Researcher: The target is the anti-adapter protein from Symbiopectobacterium: MNTLLSQLLIKLAQKEADEKRLQTRVASLEMLVSAVISTLDDHKLIKLKGEIDLLVRRETMPVGERDDVYLLLKNISGMASIHSPE

The starting minibinder is: NDDDPNMSPADRRRVRELRAILATAEQIAAQSPRTGRRRKTILIGLVFVIEEDAEGASASLKDVLQRLKDLIAS

Folding the sequences together gives this model.
Amino acid sequence: MNTLLSQLLIKLAQKEADEKRLQTRVASLEMLVSAVISTLDDHKLIKLKGEIDLLVRRETMPVGERDDVYLLLKNISGMASIHSPE
Amino acid sequence: NDDDPNMSPADRRRVRELRAILATAEQIAAQSPRTGRRRKTILIGLVFVIEEDAEGASASLKDVLQRLKDLIAS
């Protein structure tokens, strides 16, 4: 019992470390993508939103996942006009 | 090769930026293949928008865009 508990606690700690490492890498990706998006003119930004709208609709994403994609795009691009369709 | 003589300063910067994005996206995919779906969607859109203006683009820019598309498709 104690050996099983110890193994479980070790796996939980490993999972927490892996999650933090993943979050750090995701934050780095978001920063790099934001830098590229900041160089796009308004025409390209509108096209970017349009392409993402098409992909979100085509893939039949769950509503919560679609909202996450739009929120991520808004946060990365700084575009206040990018919103989840209602 | 970052020293492509046909690459404009703007293209050189874009290639460097996209290569950093590619490396980071590869690290995320290696760690957790399924957690990148929403990020793949944004990357697909970004690649499409940049490719539309890439008719005269350098070989280096076209290469990194293709590698991003290959990563997204995997």
């Amino acid at each position: 019992m104690n050996t099983l508990l110890s193994q479980l606690l070790i796996k939980l700690a490993q999972k927490e470390a892996d999650e933090k490492r993943l979050q750090t890498r995701v934050a780095s990706l978001e920063m790099l993508v934001s830098a590229v998006i900041s160089t796009l003119d308004d025409h390209k930004l509108i096209k970017l939103k349009g392409e993402i709208d098409l992909l979100v609709r085509r893939e039949t994403m769950p509503v919560g996942e679609r909202d996450d994609v739009y929120l991520l795009l808004k946060n990365i691009s700084g575009m206040a006009s990018i919103h989840s369709p209602e | 090769n970052d020293d492509d003589p046909n690459m404009s300063p703007a293209d050189r910067r874009r290639v460097r930026e996209l290569r950093a994005i590619l490396a980071t996206a590869e690290q995320i995919a290696a760690q957790s293949p399924r957690t990148g779906r929403r990020r793949k969607t944004i990357l697909i859109g970004l690649v499409f928008v940049i490719e539309e203006d890439a008719e005269g683009a350098s070989a280096s820019l076209k290469d990194v865009l293709q590698r991003l598309k290959d990563l997204i498709a995997s």

Modeller: All structures and binding outcomes here are computed, not measured.

Researcher: Ser32, in a binder loop, rests against the target's Leu22. Does Ser32Met make the binder bind better?

Modeller: No, it is predicted to bind far worse, so the starting design remains the current lead. No reliable bound arrangement emerges. Perhaps this short loop has no room for a long side chain.

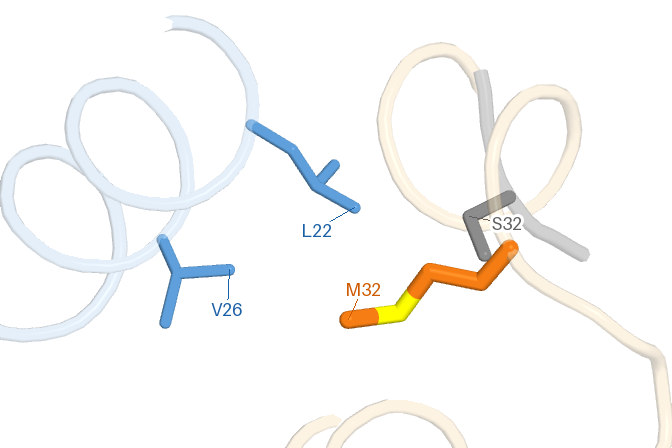
Ser32Met, with the old side chain in gray, the new one in orange, and target Leu22 and Val26 in blue. Dashes in these pictures mark polar contacts in a single prediction; the description keeps to bonds found in a majority of the models.

Researcher: Gln31, in the binder's first helix, touches target Leu22 and hydrogen-bonds to Arg25 and the backbone of Asp18. Does Gln31Asn make this a weaker binder?

Modeller: Yes, much weaker in the prediction, and it is dropped. The binder cannot be placed with any certainty. Asparagine keeps the amide but is one carbon shorter, so it may not reach the same partners.

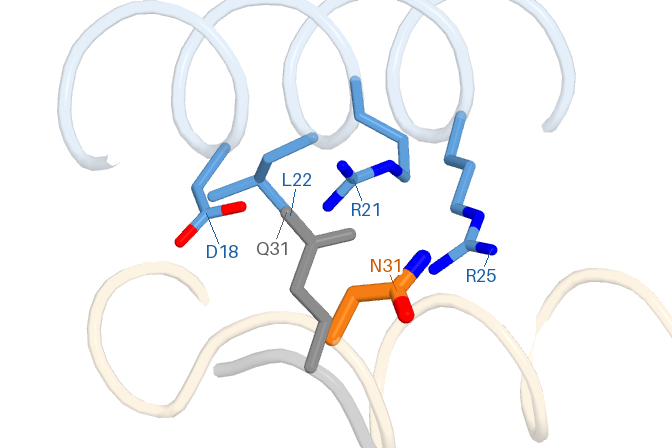
Gln31Asn, laid onto the earlier design's pose, with target Asp18, Leu22 and Arg25.

Researcher: The binder's Arg14, also in the first helix, lies against target Val36 and hydrogen-bonds to Thr39. Should Arg14Leu go into the affinity-maturation round?

Modeller: Yes, it is predicted to boost binding, and this variant becomes the current lead. Leu14 keeps the Val36 contact without the hydrogen bond, and binder Thr41 gains target Met61. A nonpolar side chain probably suits the valine better than a charged one.

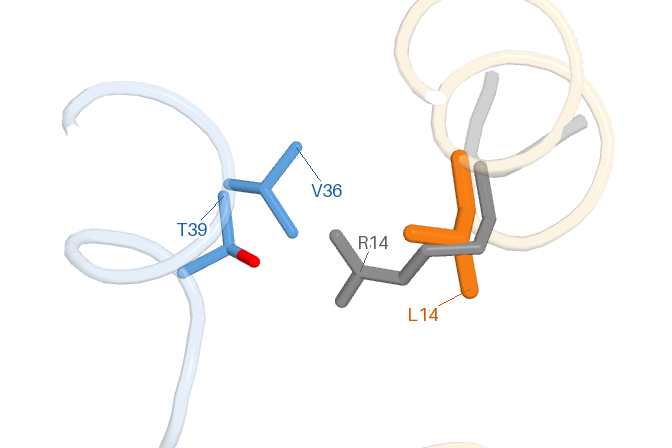
Arg14Leu beside target Val36 and Thr39.

Researcher: In the binder's second helix, Thr35 touches target Leu22, while Arg39 touches target Leu29 and forms a salt bridge with Glu30. With Thr35Ser and Arg39Met together, is the variant stronger or weaker than the current lead?

Modeller: Weaker, as modelled, so neither is kept. Met39 still meets Leu29 but has no salt bridge, Ser35 only grazes Leu22, and binder Thr41 loses target Met61. Removing threonine's methyl group may loosen the packing, though the effects of the two changes cannot be separated.

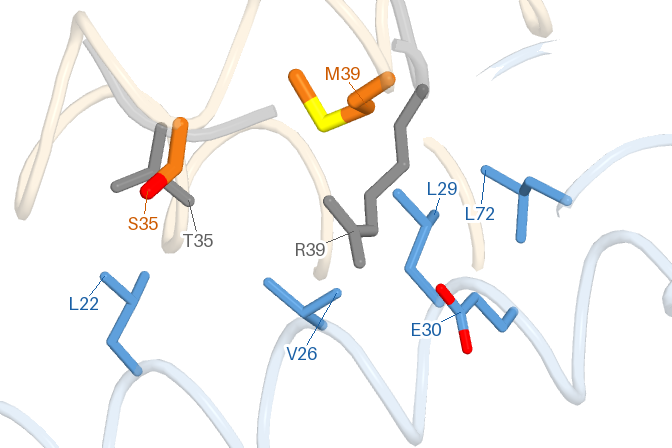
Thr35Ser and Arg39Met with target Leu22, Leu29 and Glu30.

Researcher: Binder Gln31 engages target Asp18, Leu22 and Arg25, and Glu52, in the second helix, forms a salt bridge with target Lys47. Could Gln31Arg with Glu52Ile weaken the interaction?

Modeller: Yes, it is expected to weaken it greatly, and the current lead stands. There is no dependable complex to inspect. Arginine could be repelled by the target's Arg25, and isoleucine cannot pair with a charge, so either might be responsible.

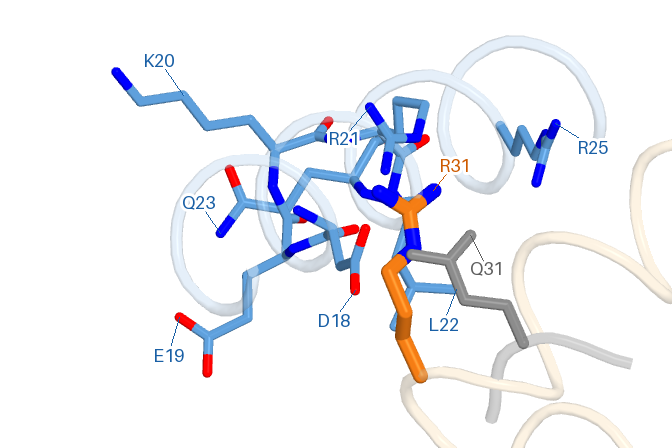
Gln31Arg, laid onto the earlier design's pose, with target Asp18, Arg21, Leu22 and Arg25.

Researcher: Gln31Gly alone removes the side chain that meets target Asp18, Leu22 and Arg25. Does it improve binding?

Modeller: No, predicted binding falls sharply, and the change is left out. The variant has no convincing placement on the target. This particular lead may depend on the glutamine's hydrogen bonds, or on a helix end that glycine makes too flexible.

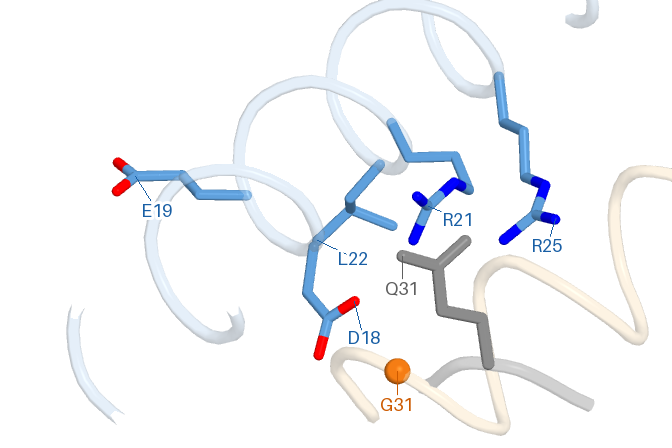
Gln31Gly near target Asp18, Leu22 and Arg25.

Researcher: Ile50, in the binder's second helix, only brushes target Val36. Does Ile50Glu make the binder weaker?

Modeller: Yes, far weaker by prediction, so it is rejected. The bound position becomes uncertain, which losing such a faint contact hardly explains. More plausibly, a negative charge is costly in these nonpolar surroundings.

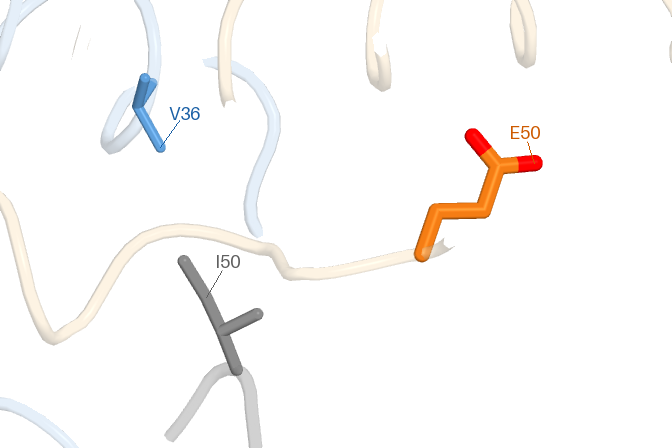
Ile50Glu, laid onto the earlier design's pose, beside target Val36.

Researcher: The binder's first-helix Glu17 sits against target Val36, and its second-helix Arg38 just skims target Asp68 and Val69. Should Glu17Leu and Arg38Val go into affinity maturation?

Modeller: Yes, together they raise computed binding, and the pair joins Arg14Leu in the current lead. Leu17 covers target Ala35 and Val36, while Val38 settles against target Asp68, Val69 and Leu72. Binder Arg37 and Ile42 gain target Met61 and Ile76 respectively, though binder Thr35 loses Leu22. Better nonpolar packing is the likely reason, but neither change can be credited alone.

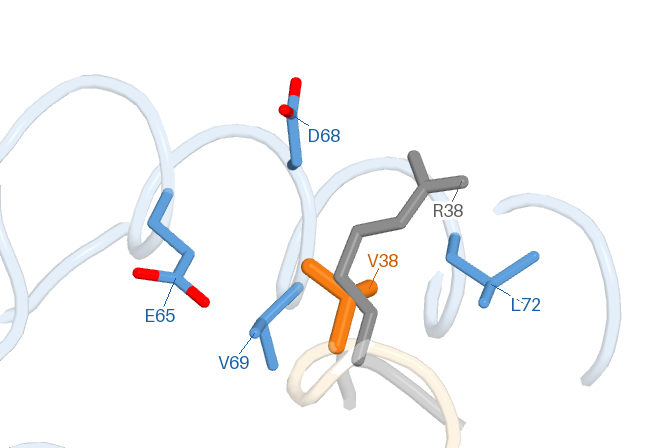
Arg38Val with target Asp68, Val69 and Leu72.

Researcher: With binder Val38 now against target Asp68, Val69 and Leu72, which better describes Val38Leu: a stronger binder than the current lead, or a weaker one?

Modeller: A weaker one in the predictions, so valine stays. Leu38 trades those partners for target Glu65. Binder Arg39 gains target Leu29 and Leu72, but the recent contacts with Met61 and Ile76 disappear. Leucine is also nonpolar, so its size or shape is probably the difficulty.

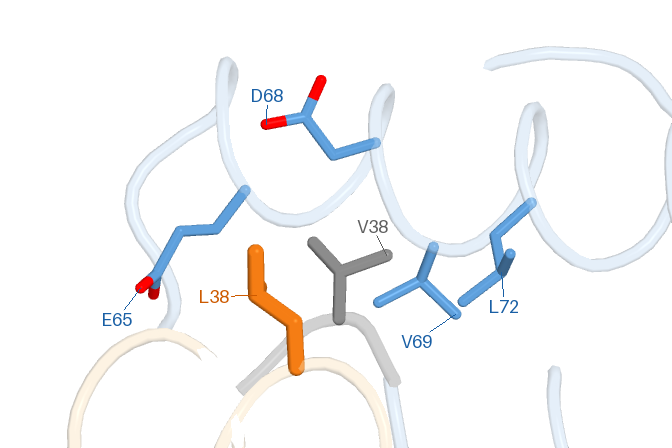
Val38Leu with target Glu65, Asp68, Val69 and Leu72.

Researcher: In the current lead, Arg39 touches target Val26 and has its salt bridge with Glu30. Could Arg39Val weaken the interaction?

Modeller: Unlikely; it is predicted to strengthen it, and this becomes the current lead. Val39 rests on target Leu29. Binder Arg34 now touches target Glu65, forms a salt bridge with Asp68 and hydrogen-bonds to the Gly64 backbone. Binder Ile21, Arg37 and Val38 lose target Leu29, Met61 and Leu72 respectively. A compact side chain may let the second helix seat more favorably, outweighing the lost pairing with Glu30.

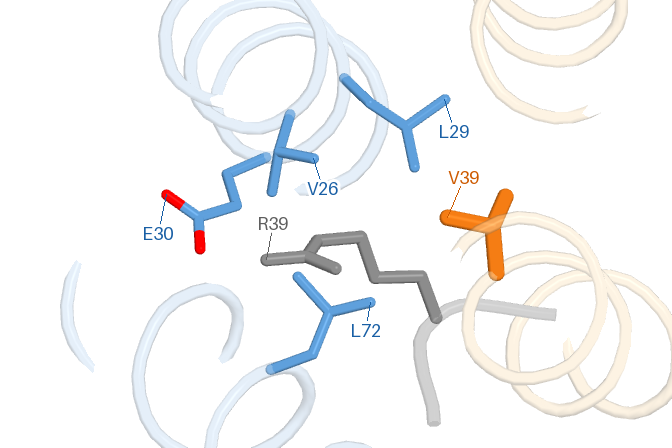
Arg39Val with target Val26, Leu29 and Glu30.

Researcher: Ile28, in the binder's first helix, nestles among target Leu22, Arg25, Val26 and Leu29, and binder Gln31 still bonds to Asp18 and Arg25. Does Ile28Tyr with Gln31Gly bind better?

Modeller: No, modelled binding is far worse, and the pair is discarded. Tyr28 touches Leu22 and Arg25 and hydrogen-bonds to the backbone of Arg25 and Val26, but no longer packs with Val26 or Leu29. Gly31 makes no lasting contact, and binder Gln27, Ser32 and Thr35 lose their packing. The ring may be too bulky here, although this variant does not isolate it.

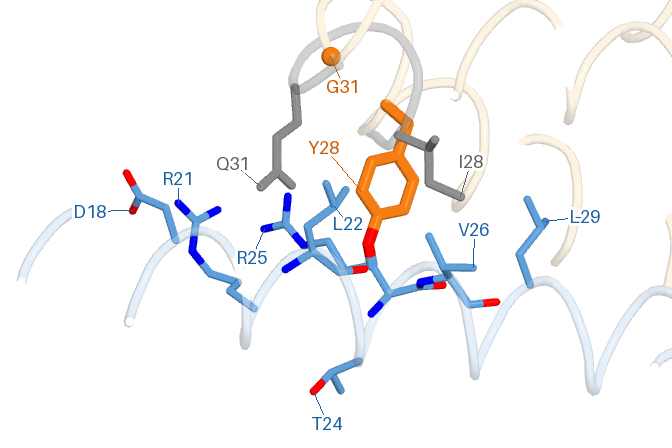
Ile28Tyr and Gln31Gly with target Asp18, Leu22, Arg25, Val26 and Leu29.

Researcher: Binder Leu17 covers target Ala35 and Val36, and Arg37, in the second helix, forms a salt bridge with target Glu65. Do Leu17Ile and Arg37Tyr make a weaker binder?

Modeller: No, predicted binding is essentially unchanged, and the current lead stays. Ile17 meets target Leu32 and Val36, and Tyr37 lies against target Met61 and Glu65. Binder Arg34 picks up a salt bridge with Glu65, and binder Leu46 reaches target Val33 and Val36. Gains and losses may cancel.

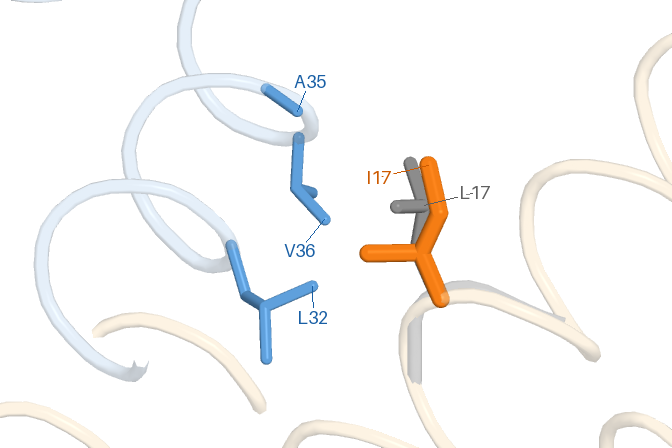
Leu17Ile with target Leu32, Ala35 and Val36.

Researcher: Arg13, in the binder's first helix, has only glancing contact with target Ala35 and Thr39. Should Arg13Glu go into the maturation round?

Modeller: It is optional; computed binding seems unaffected, so it is not carried forward. Glu13 has no consistent partner, and binder Glu52 loses a salt bridge with target Lys44. Tolerating a charge reversal suggests that position 13 is peripheral.

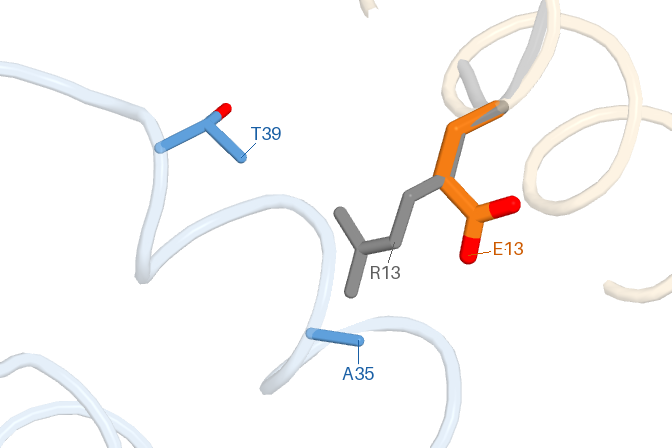
Arg13Glu near target Ala35 and Thr39.

Researcher: Binder Ile50 still just reaches target Val36. Is the Ile50Leu variant stronger or weaker than the current lead?

Modeller: Neither; it is predicted to bind equivalently, and isoleucine stays. Leu50 lightly brushes target Val36 and Leu40. Unlike glutamate, it keeps the position nonpolar, which is probably why it is tolerated.

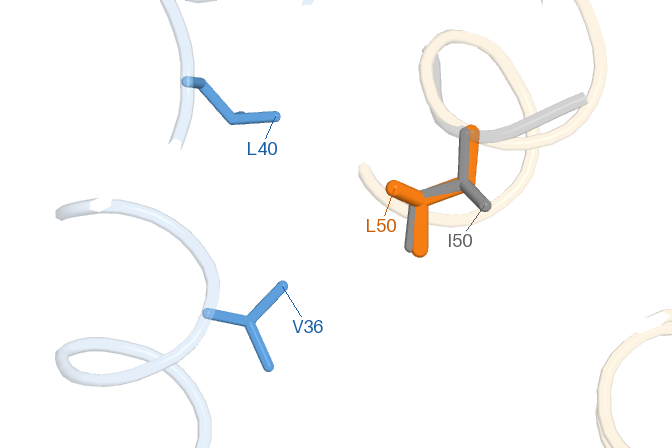
Ile50Leu with target Val36 and Leu40.

Researcher: Could Ile28Arg, replacing the side chain that sits among target Leu22, Arg25, Val26 and Leu29, weaken the interaction?

Modeller: Yes, the predicted loss is large, and Ile28 is retained. Of those partners, Arg28 keeps only Arg25, bringing like charges together. Binder Gln31 loses its hydrogen bonds and Ser32 leaves target Leu22. New packing elsewhere, on target Val36 and Glu65, does not compensate. Repulsion and the lost nonpolar fit probably both contribute.

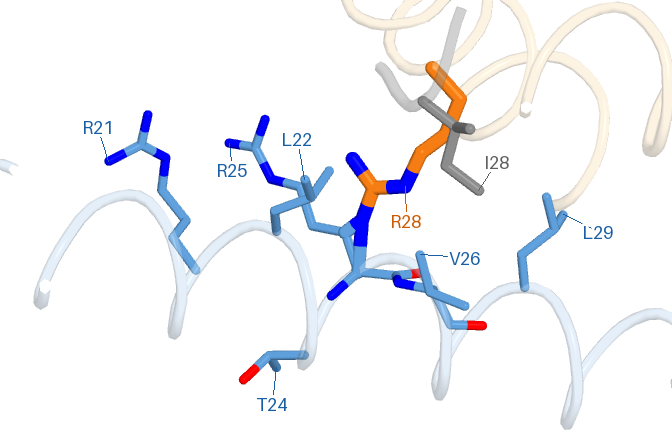
Ile28Arg with target Leu22, Arg25, Val26 and Leu29.

Researcher: Phe48, in the binder's second helix, leans on target Glu51. Does Phe48Asn make it bind better?

Modeller: No, modelled binding stays about the same, so the current lead is kept. Asn48 hydrogen-bonds to Glu51, binder Leu46 gains target Val36, and binder Val49 gains target Leu40 and Lys44. Beside a charged partner, a polar amide seems to serve as well as a ring.

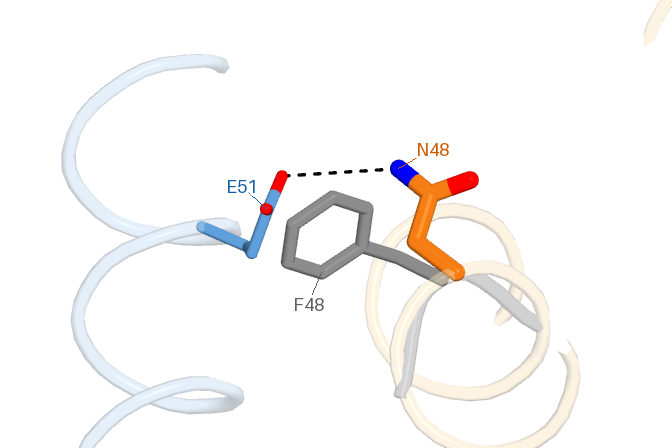
Phe48Asn beside target Glu51.

Researcher: What about Gln31Gly with Phe48Asn, replacing the glutamine on target Asp18, Leu22 and Arg25 and the ring on Glu51? Is that a weaker binder?

Modeller: No, binding is predicted to be about unchanged, and the pair is not adopted. Gly31 has no stable contact, while Asn48 again bonds to Glu51 and binder Val49 gains target Lys44. Binder Gln27 now hydrogen-bonds to target Arg25. Gln31Gly was very damaging in an earlier lead, so this substitute bond, the changes kept since then, or Asn48 may cushion the loss.

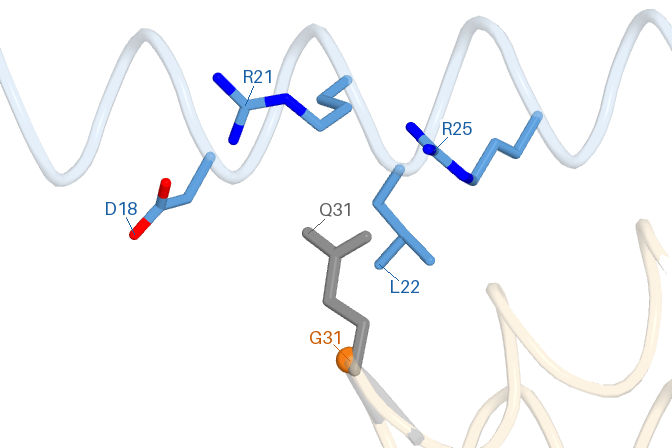
Gln31Gly with target Asp18, Arg21, Leu22 and Arg25.

Researcher: Thr41, in the binder's second helix, touches target Leu55 and Val69. Should Thr41Val go into affinity maturation?

Modeller: It is optional, with little effect on binding expected, and threonine stays. Val41 keeps the same partners, and binder Leu46 gains target Val36. Valine and threonine are similarly shaped, so shape probably matters more here than the hydroxyl.

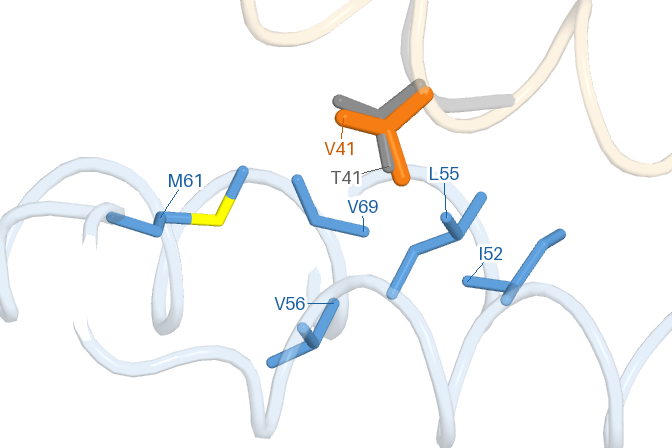
Thr41Val with target Leu55, Met61 and Val69.

Researcher: Ile50Ala shortens the binder side chain that grazes target Val36. Is that variant stronger or weaker than the current lead?

Modeller: Neither; computed binding is comparable, and the current lead stands. Ala50 makes no persistent contact, while binder Leu46 gains Val36. Size seems to matter little here, which points to charge as the trouble with glutamate.

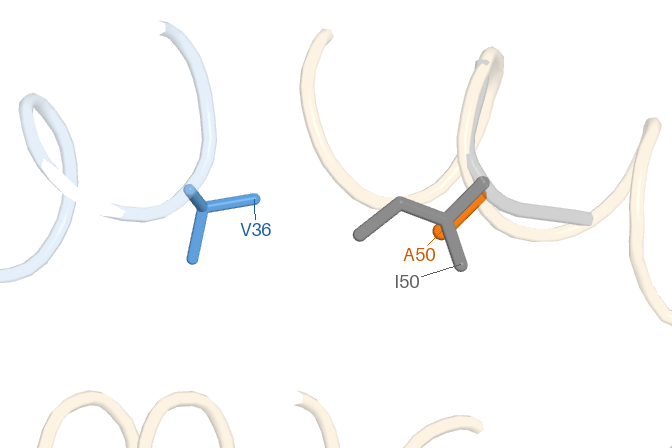
Ile50Ala beside target Val36.

Researcher: Which design is best overall?

Modeller: The one carrying Arg14Leu, Glu17Leu, Arg38Val and Arg39Val. It is predicted to bind far better than the start, and its interface is modelled with confidence. Its sequence is: NDDDPNMSPADRRLVRLLRAILATAEQIAAQSPRTGRVVKTILIGLVFVIEEDAEGASASLKDVLQRLKDLIAS

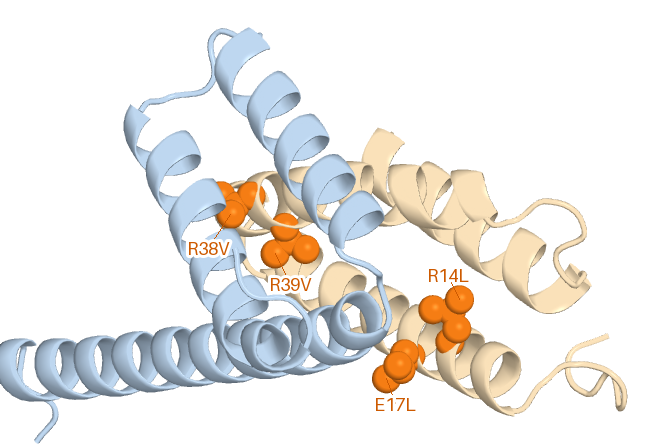
The whole final complex, with the target in pale blue, the binder in pale orange, and side chains that differ from the start as orange spheres.

Researcher: What does this target want from a binder?

Modeller: The predictions favor nonpolar side chains sized to fit the target's helices. On the binder's first helix, that means leucines at 14 and 17 over target Val36, Ala20 and Ile21 against target Leu32, and Ile28 among target Leu22, Val26 and Leu29. On the second, they favor compact valines at 38 and 39, facing target Val69 and Leu29, threonine or valine at 41, and Ile42 against target Ile52, Leu72 and Leu73.

Polar contacts border this core. Binder Gln31 is worth keeping for target Asp18 and Arg25, although its importance depends on the rest of the design. Binder Arg34 and Arg37 pair with target Asp68 and Glu65, and binder Glu52 and Asp53 with the patch formed by target Lys44 and Lys47. Binder positions 13 and 48 appear more permissive.

The predictions argue against arginine, and possibly tyrosine, at binder position 28, asparagine at 31, methionine at 32, leucine at 38, and glutamate at 50, even though that position scarcely meets the target.